# Designing a nanobody against ribosomal protein eL30

The target is large ribosomal subunit protein eL30 from Archaeoglobus fulgidus: MTEVETIIKTVLKTGGYRLGSKSTLKSLRNGEAKAVIVASNCPEEVLEKIKSYDVKILVYNGTNMELGALCGKPFSVAAMAITEEI

The starting nanobody is: QVQLVESGGGLVQAGGSLRLSCAASGSNTSDLNFGWYRQAPGKQRELVAAITRSGSTHYGDFVKGRFTISRGNAKNTVYLQMNSLSVEDTAVYYCAAVYSYYSPNNPIYWGQGTQVTVSS

The two are predicted to dock like this:
Amino acid sequence: MTEVETIIKTVLKTGGYRLGSKSTLKSLRNGEAKAVIVASNCPEEVLEKIKSYDVKILVYNGTNMELGALCGKPFSVAAMAITEEI
Amino acid sequence: QVQLVESGGGLVQAGGSLRLSCAASGSNTSDLNFGWYRQAPGKQRELVAAITRSGSTHYGDFVKGRFTISRGNAKNTVYLQMNSLSVEDTAVYYCAAVYSYYSPNNPIYWGQGTQVTVSS
Repeated sequence: MTEVETIIKTVLKTGGYRLGSKSTLKSLRNGEAKAVIVASNCPEEVLEKIKSYDVKILVYNGTNMELGALCGKPFSVAAMAITEEI
Repeated sequence: QVQLVESGGGLVQAGGSLRLSCAASGSNTSDLNFGWYRQAPGKQRELVAAITRSGSTHYGDFVKGRFTISRGNAKNTVYLQMNSLSVEDTAVYYCAAVYSYYSPNNPIYWGQGTQVTVSS
């Protein structure tokens, strides 16, 4: 299990996360996000917006559909915010 | 393993309605989160609606209040009520499911699809 997958497993239990590109960008604007996880196929436009913040970015080695499924969602997740210390 | 079987597709006039059903069988089906996807010829498969085990719902932007996803009492059947259909809704509709909890490589289960054809 990778470091990224360990973080995801942990935050799914604690609730310290936000799913989706819109929620991730909102979390960054509000100063909530401590880190961001992106899928390998995260659109360049979304990734560029995330990079404009001074935040740790981790890459999940899988598609947005696979990241969604890992989080128990039957929809794609291109990015997710981590809102607790890792 | 989980098997998903869709039903309820068919031919309908523009402005009409259809109700799709998806029945899940196999292991721990009450722990599934469900989605409906559609794919028109030459297009990418796109999310129509999703529903969690607890009943929370999500819809694609193109739905615009026309469709409603719901679960049956036993939580292993999911429905998509489609109203105010237009030609642009013509597609194969797929049921999808994932377990609601973390599992390494949590698989996405897909049904075989059901055709919806909307005529003008």

All structures and binding outcomes here are computed predictions, not laboratory measurements. Residues are numbered sequentially along each chain, not by an antibody scheme.

## The site

The target offers helical residues, including Lys9, Leu12, Met65, Ala69 and Leu70, and a loop stretch from Gly72 to Ser76.

In the starting binder, CDR3 rests Val98 against target Ala69, Gly72, Lys73 and Pro74, and Tyr102 against target Met1, Lys9, Leu12 and Leu70. Binder Tyr37, Ile108 and Trp110 meet target Met65, while binder Leu47 and Ala50 meet target Phe75. Binder Asn33, Tyr37 and Asn106 hydrogen-bond to the target backbone at Gly72, Pro74 and Ala69, respectively. This design is the first running best.

## CDR1 and the start of CDR3

What happens with Asn33Asp + Phe34Trp in the binder's CDR1?

Result: A large predicted loss, so the starting design stays. Asn33 hydrogen-bonds to the backbone of target Gly72 and lies against target Pro74, which binder Phe34 only grazes. The variant cannot be placed reliably on the target. Aspartate lacks asparagine's hydrogen-bond donor and tryptophan adds bulk, so either could be responsible.

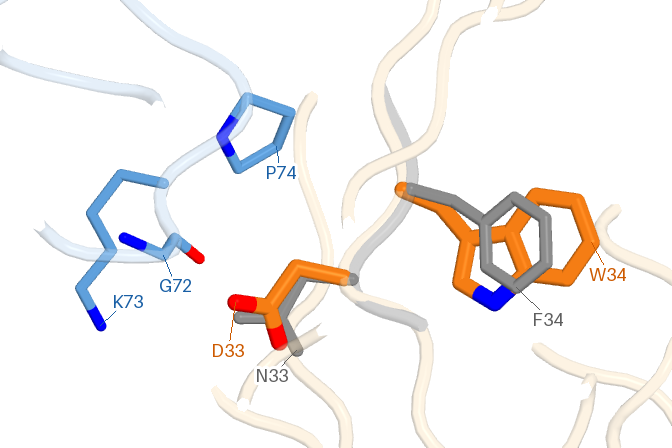
Asn33Asp + Phe34Trp overlaid on the earlier pose, with old side chains gray, new ones orange, and target Gly72, Lys73 and Pro74 blue. In every panel, a dashed line is a polar contact in that particular model; the text counts only contacts that most of the models share.

How does Gly35Leu + Val98Trp, spanning CDR1 and CDR3, fare?

Result: The pair brings a large predicted loss. Binder Gly35 lightly touches target Pro74, and binder Val98 nestles against the same loop. With both enlarged, no dependable binding arrangement emerges. Crowding is plausible, though neither mutation is tested alone.

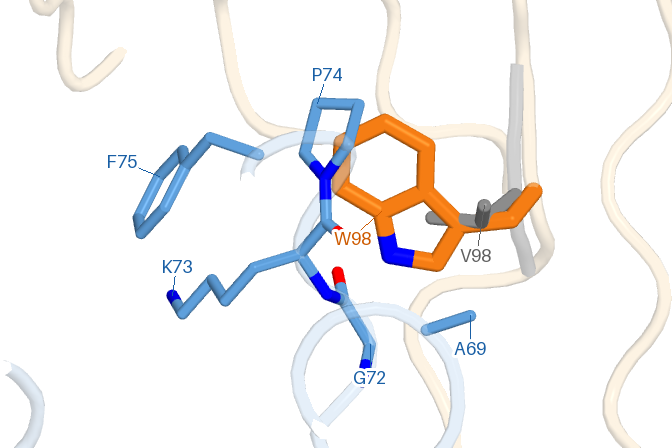
Val98Trp overlaid on the earlier pose, beside target Ala69 and Gly72 through Phe75.

## CDR3 and CDR2

What does Pro107Arg do in CDR3?

Result: It gives a predicted gain and becomes the running best. Proline has no consistent target contact, and arginine only brushes target Ala69. Binder Ile108 shifts from target Ala69 to Pro74, while binder Asn33 loses its packing against that proline. These contacts do not clearly explain the gain; a flexible, polar residue may suit this part of CDR3 better than a rigid ring.

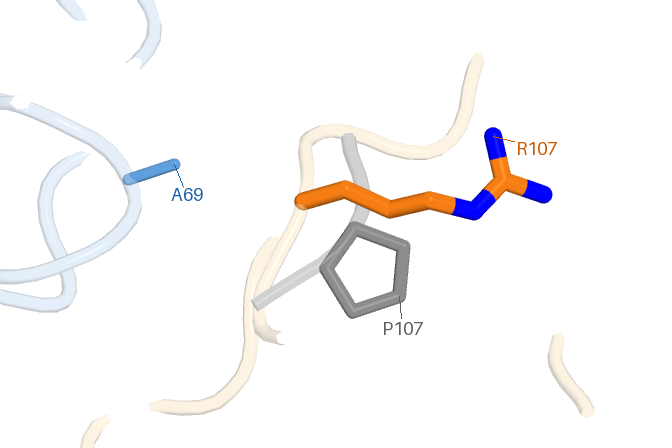
Pro107Arg beside target Ala69.

What follows from Arg53Val in CDR2?

Result: Predicted binding is essentially unchanged, and Arg53 stays. Neither side chain holds a contact with the target, which probably explains why removing the charge matters so little.

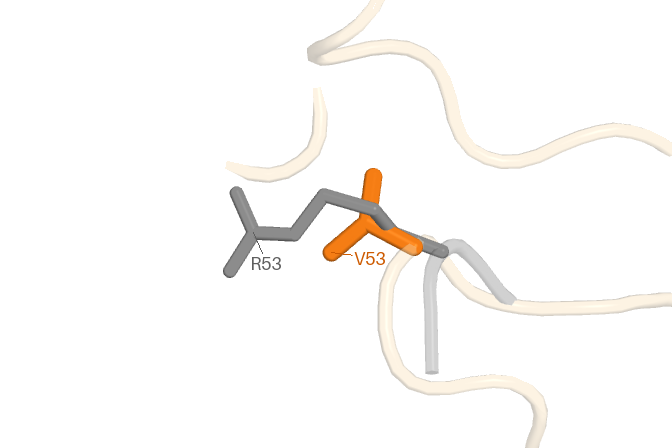
Arg53Val, with no target residue near enough to draw.

How does Tyr102Leu in CDR3 compare with the running best?

Result: The predicted loss is large. In the running best, Tyr102 spreads across target Met1, Ile8, Lys9, Leu12 and Leu70, whereas the leucine design has no reliable placement. Leucine is hydrophobic too, but apparently cannot replace the reach and broad face of the aromatic ring.

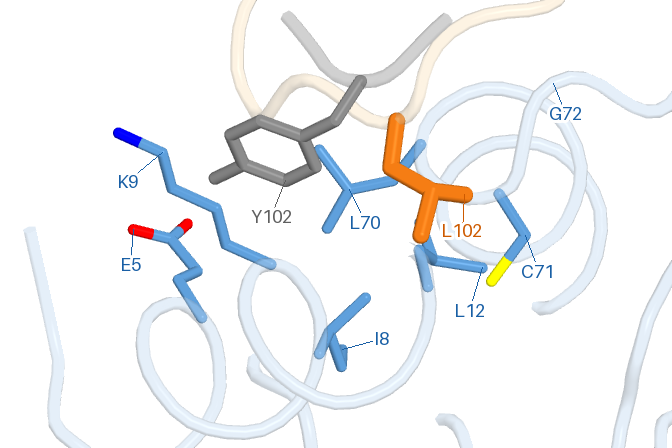
Tyr102Leu overlaid on the earlier pose, with target residues including Ile8, Lys9, Leu12 and Leu70.

What is the effect of Thr52Pro + Ile108Leu, in CDR2 and CDR3?

Result: A predicted loss. Proline gives up threonine's faint contact with target Lys73, while leucine keeps isoleucine's contact with target Pro74. Binder Asn33 and Tyr37 gain packing against target Pro74 and Met65, respectively, but binder Ala50 leaves target Phe75 and binder Tyr102 leaves target Met1. Proline may strain CDR2, although the mutations' effects cannot be separated.

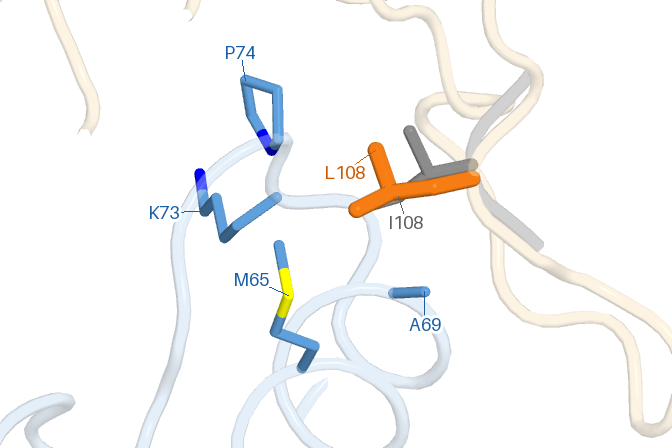
Ile108Leu among target Met65, Ala69, Lys73 and Pro74.

What if CDR3 carries Arg107Trp?

Result: This design shows a large predicted loss, and Arg107 stays. Both side chains merely skim target Ala69, and binder Tyr102 loses target Met1. So small a contact change explains little. A bulky ring may be poorly suited to a position with so little target surface to cover.

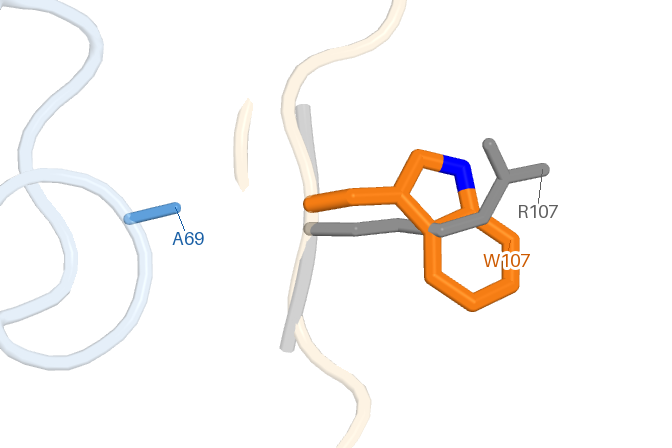
Arg107Trp beside target Ala69.

Where does Thr52Glu + Asn106Ala, in CDR2 and CDR3, lead?

Result: To a large predicted gain, and both mutations enter the running best. Where threonine hardly reaches target Lys73, Glu52 lies along it and forms a salt bridge. Ala106 stays against target Ala69 but gives up asparagine's hydrogen bond to its backbone. Binder Asn33 regains target Pro74, and binder Tyr102 loses target Met1. The new charge pair is an attractive explanation, but neither mutation is isolated, so the credit belongs to them jointly.

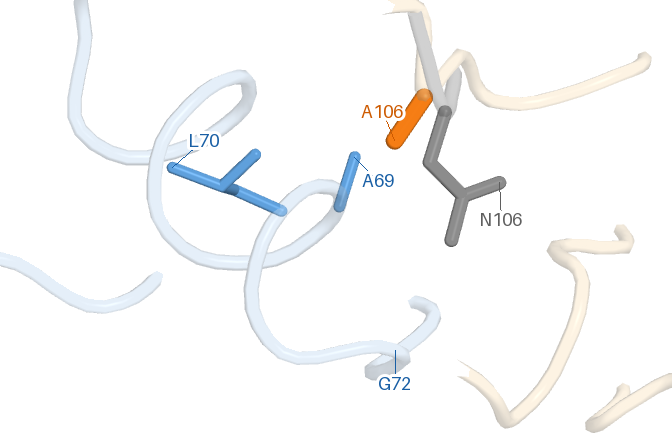
Asn106Ala near target Ala69, Leu70 and Gly72.

## The middle of CDR3

How does the binder respond to Ser103Thr?

Result: There is no appreciable predicted change, so Ser103 remains. Serine and threonine each make only glancing contact with target Leu70, and the added methyl group seems to find nothing useful to cover.

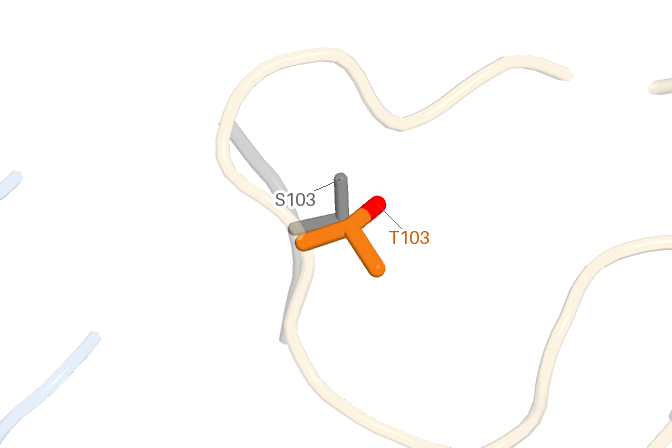
Ser103Thr, with no target residue within drawing range.

What comes of Tyr102Val, one position earlier?

Result: A large predicted loss follows. Tyrosine covers target Lys9, Leu12 and Leu70, but valine reaches only Leu12. Binder Ile108 also moves from target Pro74 to Met65 and Ala69, and binder Ala50 loses target Phe75. Together with the leucine design, this suggests that a smaller aliphatic side chain cannot span the patch between the target's helices.

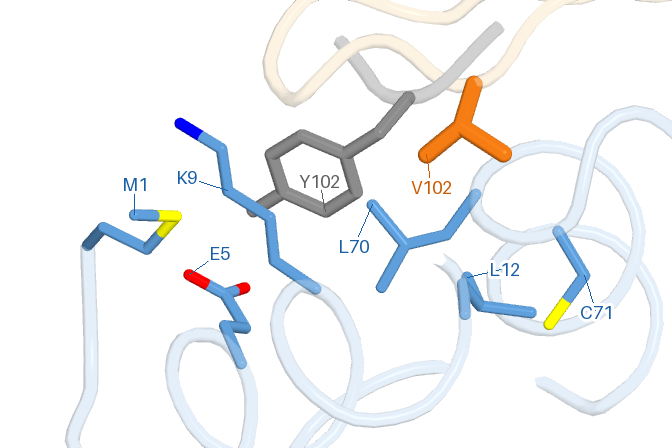
Tyr102Val with target residues including Lys9, Leu12 and Leu70.

## The flanks of CDR3

What does Val98Tyr do near the start of CDR3?

Result: It produces a large predicted loss. Valine fits against target Ala69, Gly72, Lys73 and Pro74, while the tyrosine design yields no trustworthy complex. This single mutation supports the idea that the space is too tight for an aromatic ring.

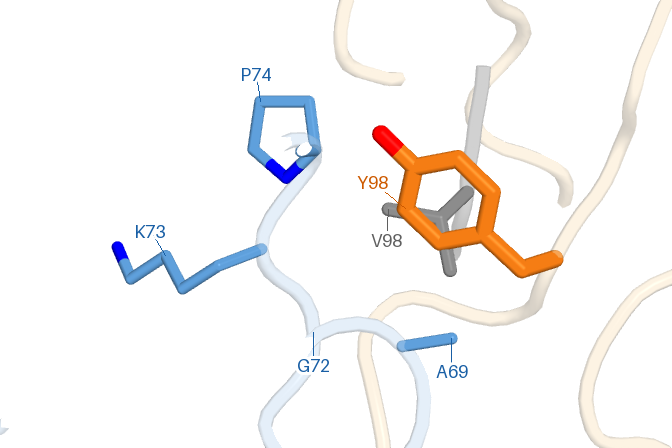
Val98Tyr beside target Ala69, Gly72, Lys73 and Pro74.

How does Val98Ile + Arg107Tyr compare?

Result: The outcome is a large predicted loss. Isoleucine keeps valine's target neighbours, and tyrosine drops arginine's light touch on target Ala69. Binder Ile108 trades target Pro74 for Ala69, and binder Ala50 loses target Phe75. Either isoleucine's extra carbon or the ring at position 107 could disturb the fit; the contacts do not settle which.

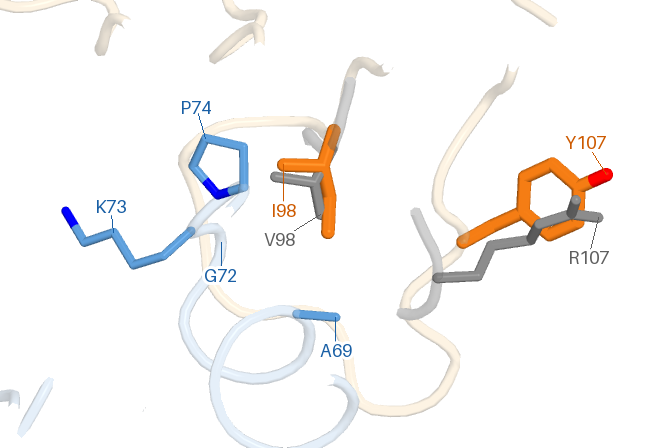
Val98Ile + Arg107Tyr with target Ala69, Gly72, Lys73 and Pro74.

What about Val98Asp + Ile108Met?

Result: Here too the predicted loss is large. Binder Val98 and Ile108 both lean on target Pro74 in the running best, and the variant's position on the target is uncertain. Burying aspartate's charge in valine's snug site is probably costly, though methionine may contribute.

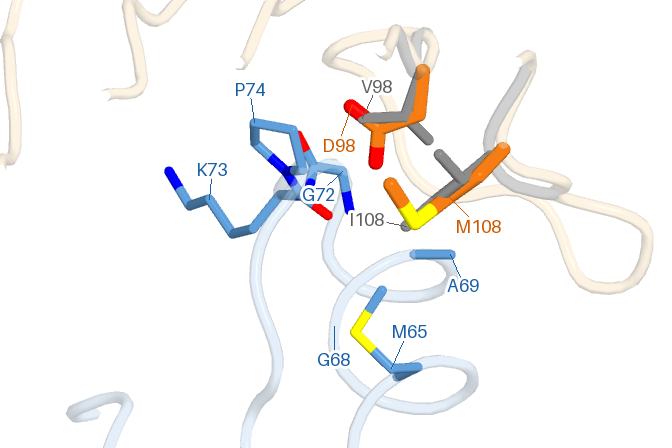
Val98Asp + Ile108Met overlaid on the earlier pose, with target residues including Met65, Ala69 and Pro74.

What happens with Ala106Ser + Ile108Val, toward the end of CDR3?

Result: Together they cause a large predicted loss. Serine retains alanine's contact with target Ala69, while valine meets target Met65 in place of isoleucine's Pro74. Less coverage of that proline, or a hydroxyl against a nonpolar surface, could account for the loss.

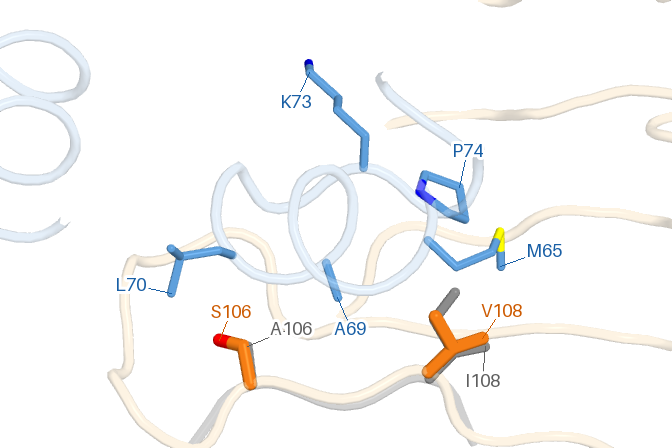
Ala106Ser + Ile108Val near target Met65, Ala69, Leu70, Lys73 and Pro74.

How does Val98Gln fare on its own?

Result: A large predicted loss, and Val98 stays. Valine's close fit against target Ala69 and the adjoining loop gives way to no credible placement. Glutamine is uncharged but longer and polar, so the variants at this position collectively suggest a need for both compactness and hydrophobicity.

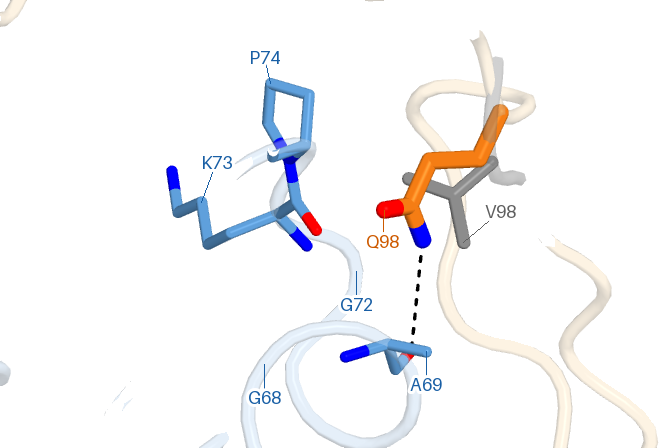
Val98Gln beside target Gly68, Ala69, Gly72, Lys73 and Pro74.

## Around target Lys73, Pro74 and Phe75

What is the effect of Gly35Tyr + Glu52Tyr, in CDR1 and CDR2?

Result: The design suffers a large predicted loss. Binder Gly35 sits just within reach of target Pro74, and binder Glu52 pairs with target Lys73. The variant has no convincing bound arrangement. Tyrosine cannot supply that salt bridge, and a ring replacing glycine may clash, so either mutation could matter.

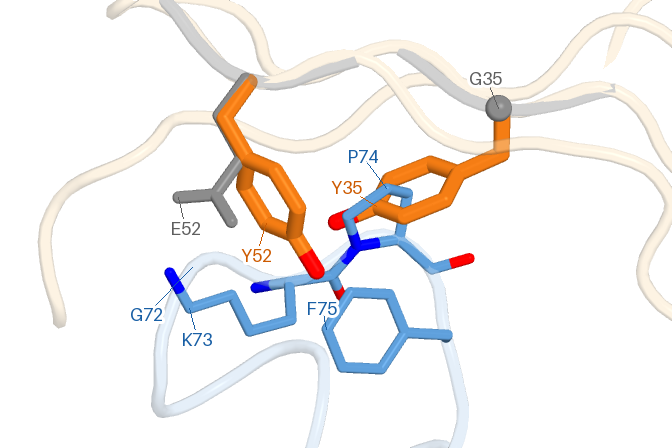
Gly35Tyr + Glu52Tyr overlaid on the earlier pose, beside target Gly72 through Phe75.

What does Gly35Val + Ala50Met do in the same loops?

Result: It leads to a large predicted loss. Valine presses on target Pro74 where glycine only grazes it, and methionine adds Pro74 to alanine's contact with target Phe75. However, binder Glu52 loses its packing against target Lys73, as does binder His58 against target Phe75. The added bulk may push neighbours out of place, so new contacts need not mean a better fit.

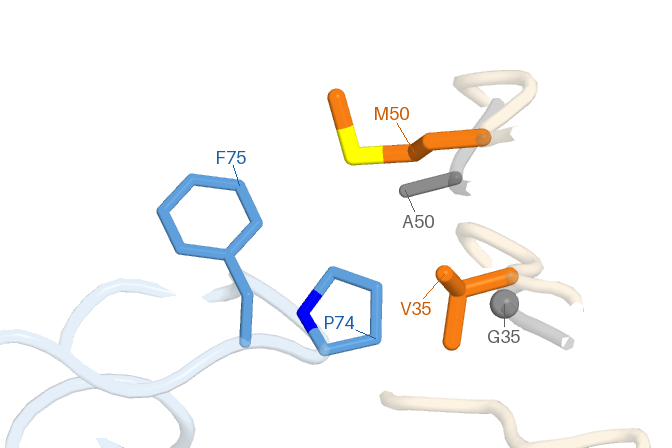
Gly35Val + Ala50Met beside target Pro74 and Phe75.

What follows from Ile108Phe in CDR3?

Result: A predicted gain makes this the running best. Isoleucine rests on target Pro74, whereas phenylalanine spans target Met65, Ala69, Pro74 and Phe75. Binder Leu47 and Ala50 lose their contacts with target Phe75. The ring appears to more than compensate by bridging nonpolar surfaces on the target's helix and loop.

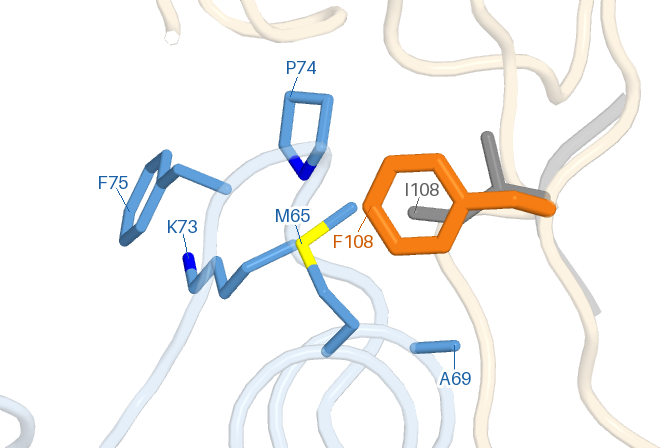
Ile108Phe among target Met65, Ala69, Lys73, Pro74 and Phe75.

## The whole interface

The best design overall carries Thr52Glu + Asn106Ala + Pro107Arg + Ile108Phe. It shows a large predicted gain over the start, and its interface is modelled with confidence.

Its sequence is: QVQLVESGGGLVQAGGSLRLSCAASGSNTSDLNFGWYRQAPGKQRELVAAIERSGSTHYGDFVKGRFTISRGNAKNTVYLQMNSLSVEDTAVYYCAAVYSYYSPNARFYWGQGTQVTVSS

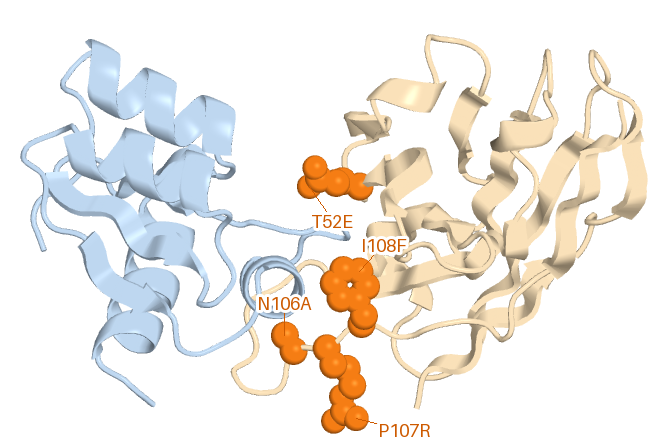
The final complex, with the target pale blue, the binder pale orange and side chains that differ from the start as orange spheres.

The predictions favor a closely fitted, largely nonpolar interface. On the binder, that means compact Val98 against the target loop, aromatic Tyr102 across target Lys9, Leu12 and Leu70, and aromatic Phe108 between target Met65 and Phe75. They also favor acidic Glu52 facing target Lys73 together with small Ala106 on target Ala69 and Leu70, and flexible, polar Arg107 at the edge.

Binder Asn33 and Tyr37 keep their hydrogen bonds to the target backbone, while binder His58 and Trp110 cover target Phe75 and Met65, though none of these is mutated alone.

The predictions argue against smaller aliphatic residues at binder position 102, larger or polar ones at 98, and aromatic ones at 107. Enlarging binder Gly35 also looks unfavorable, although that evidence comes only from paired mutations.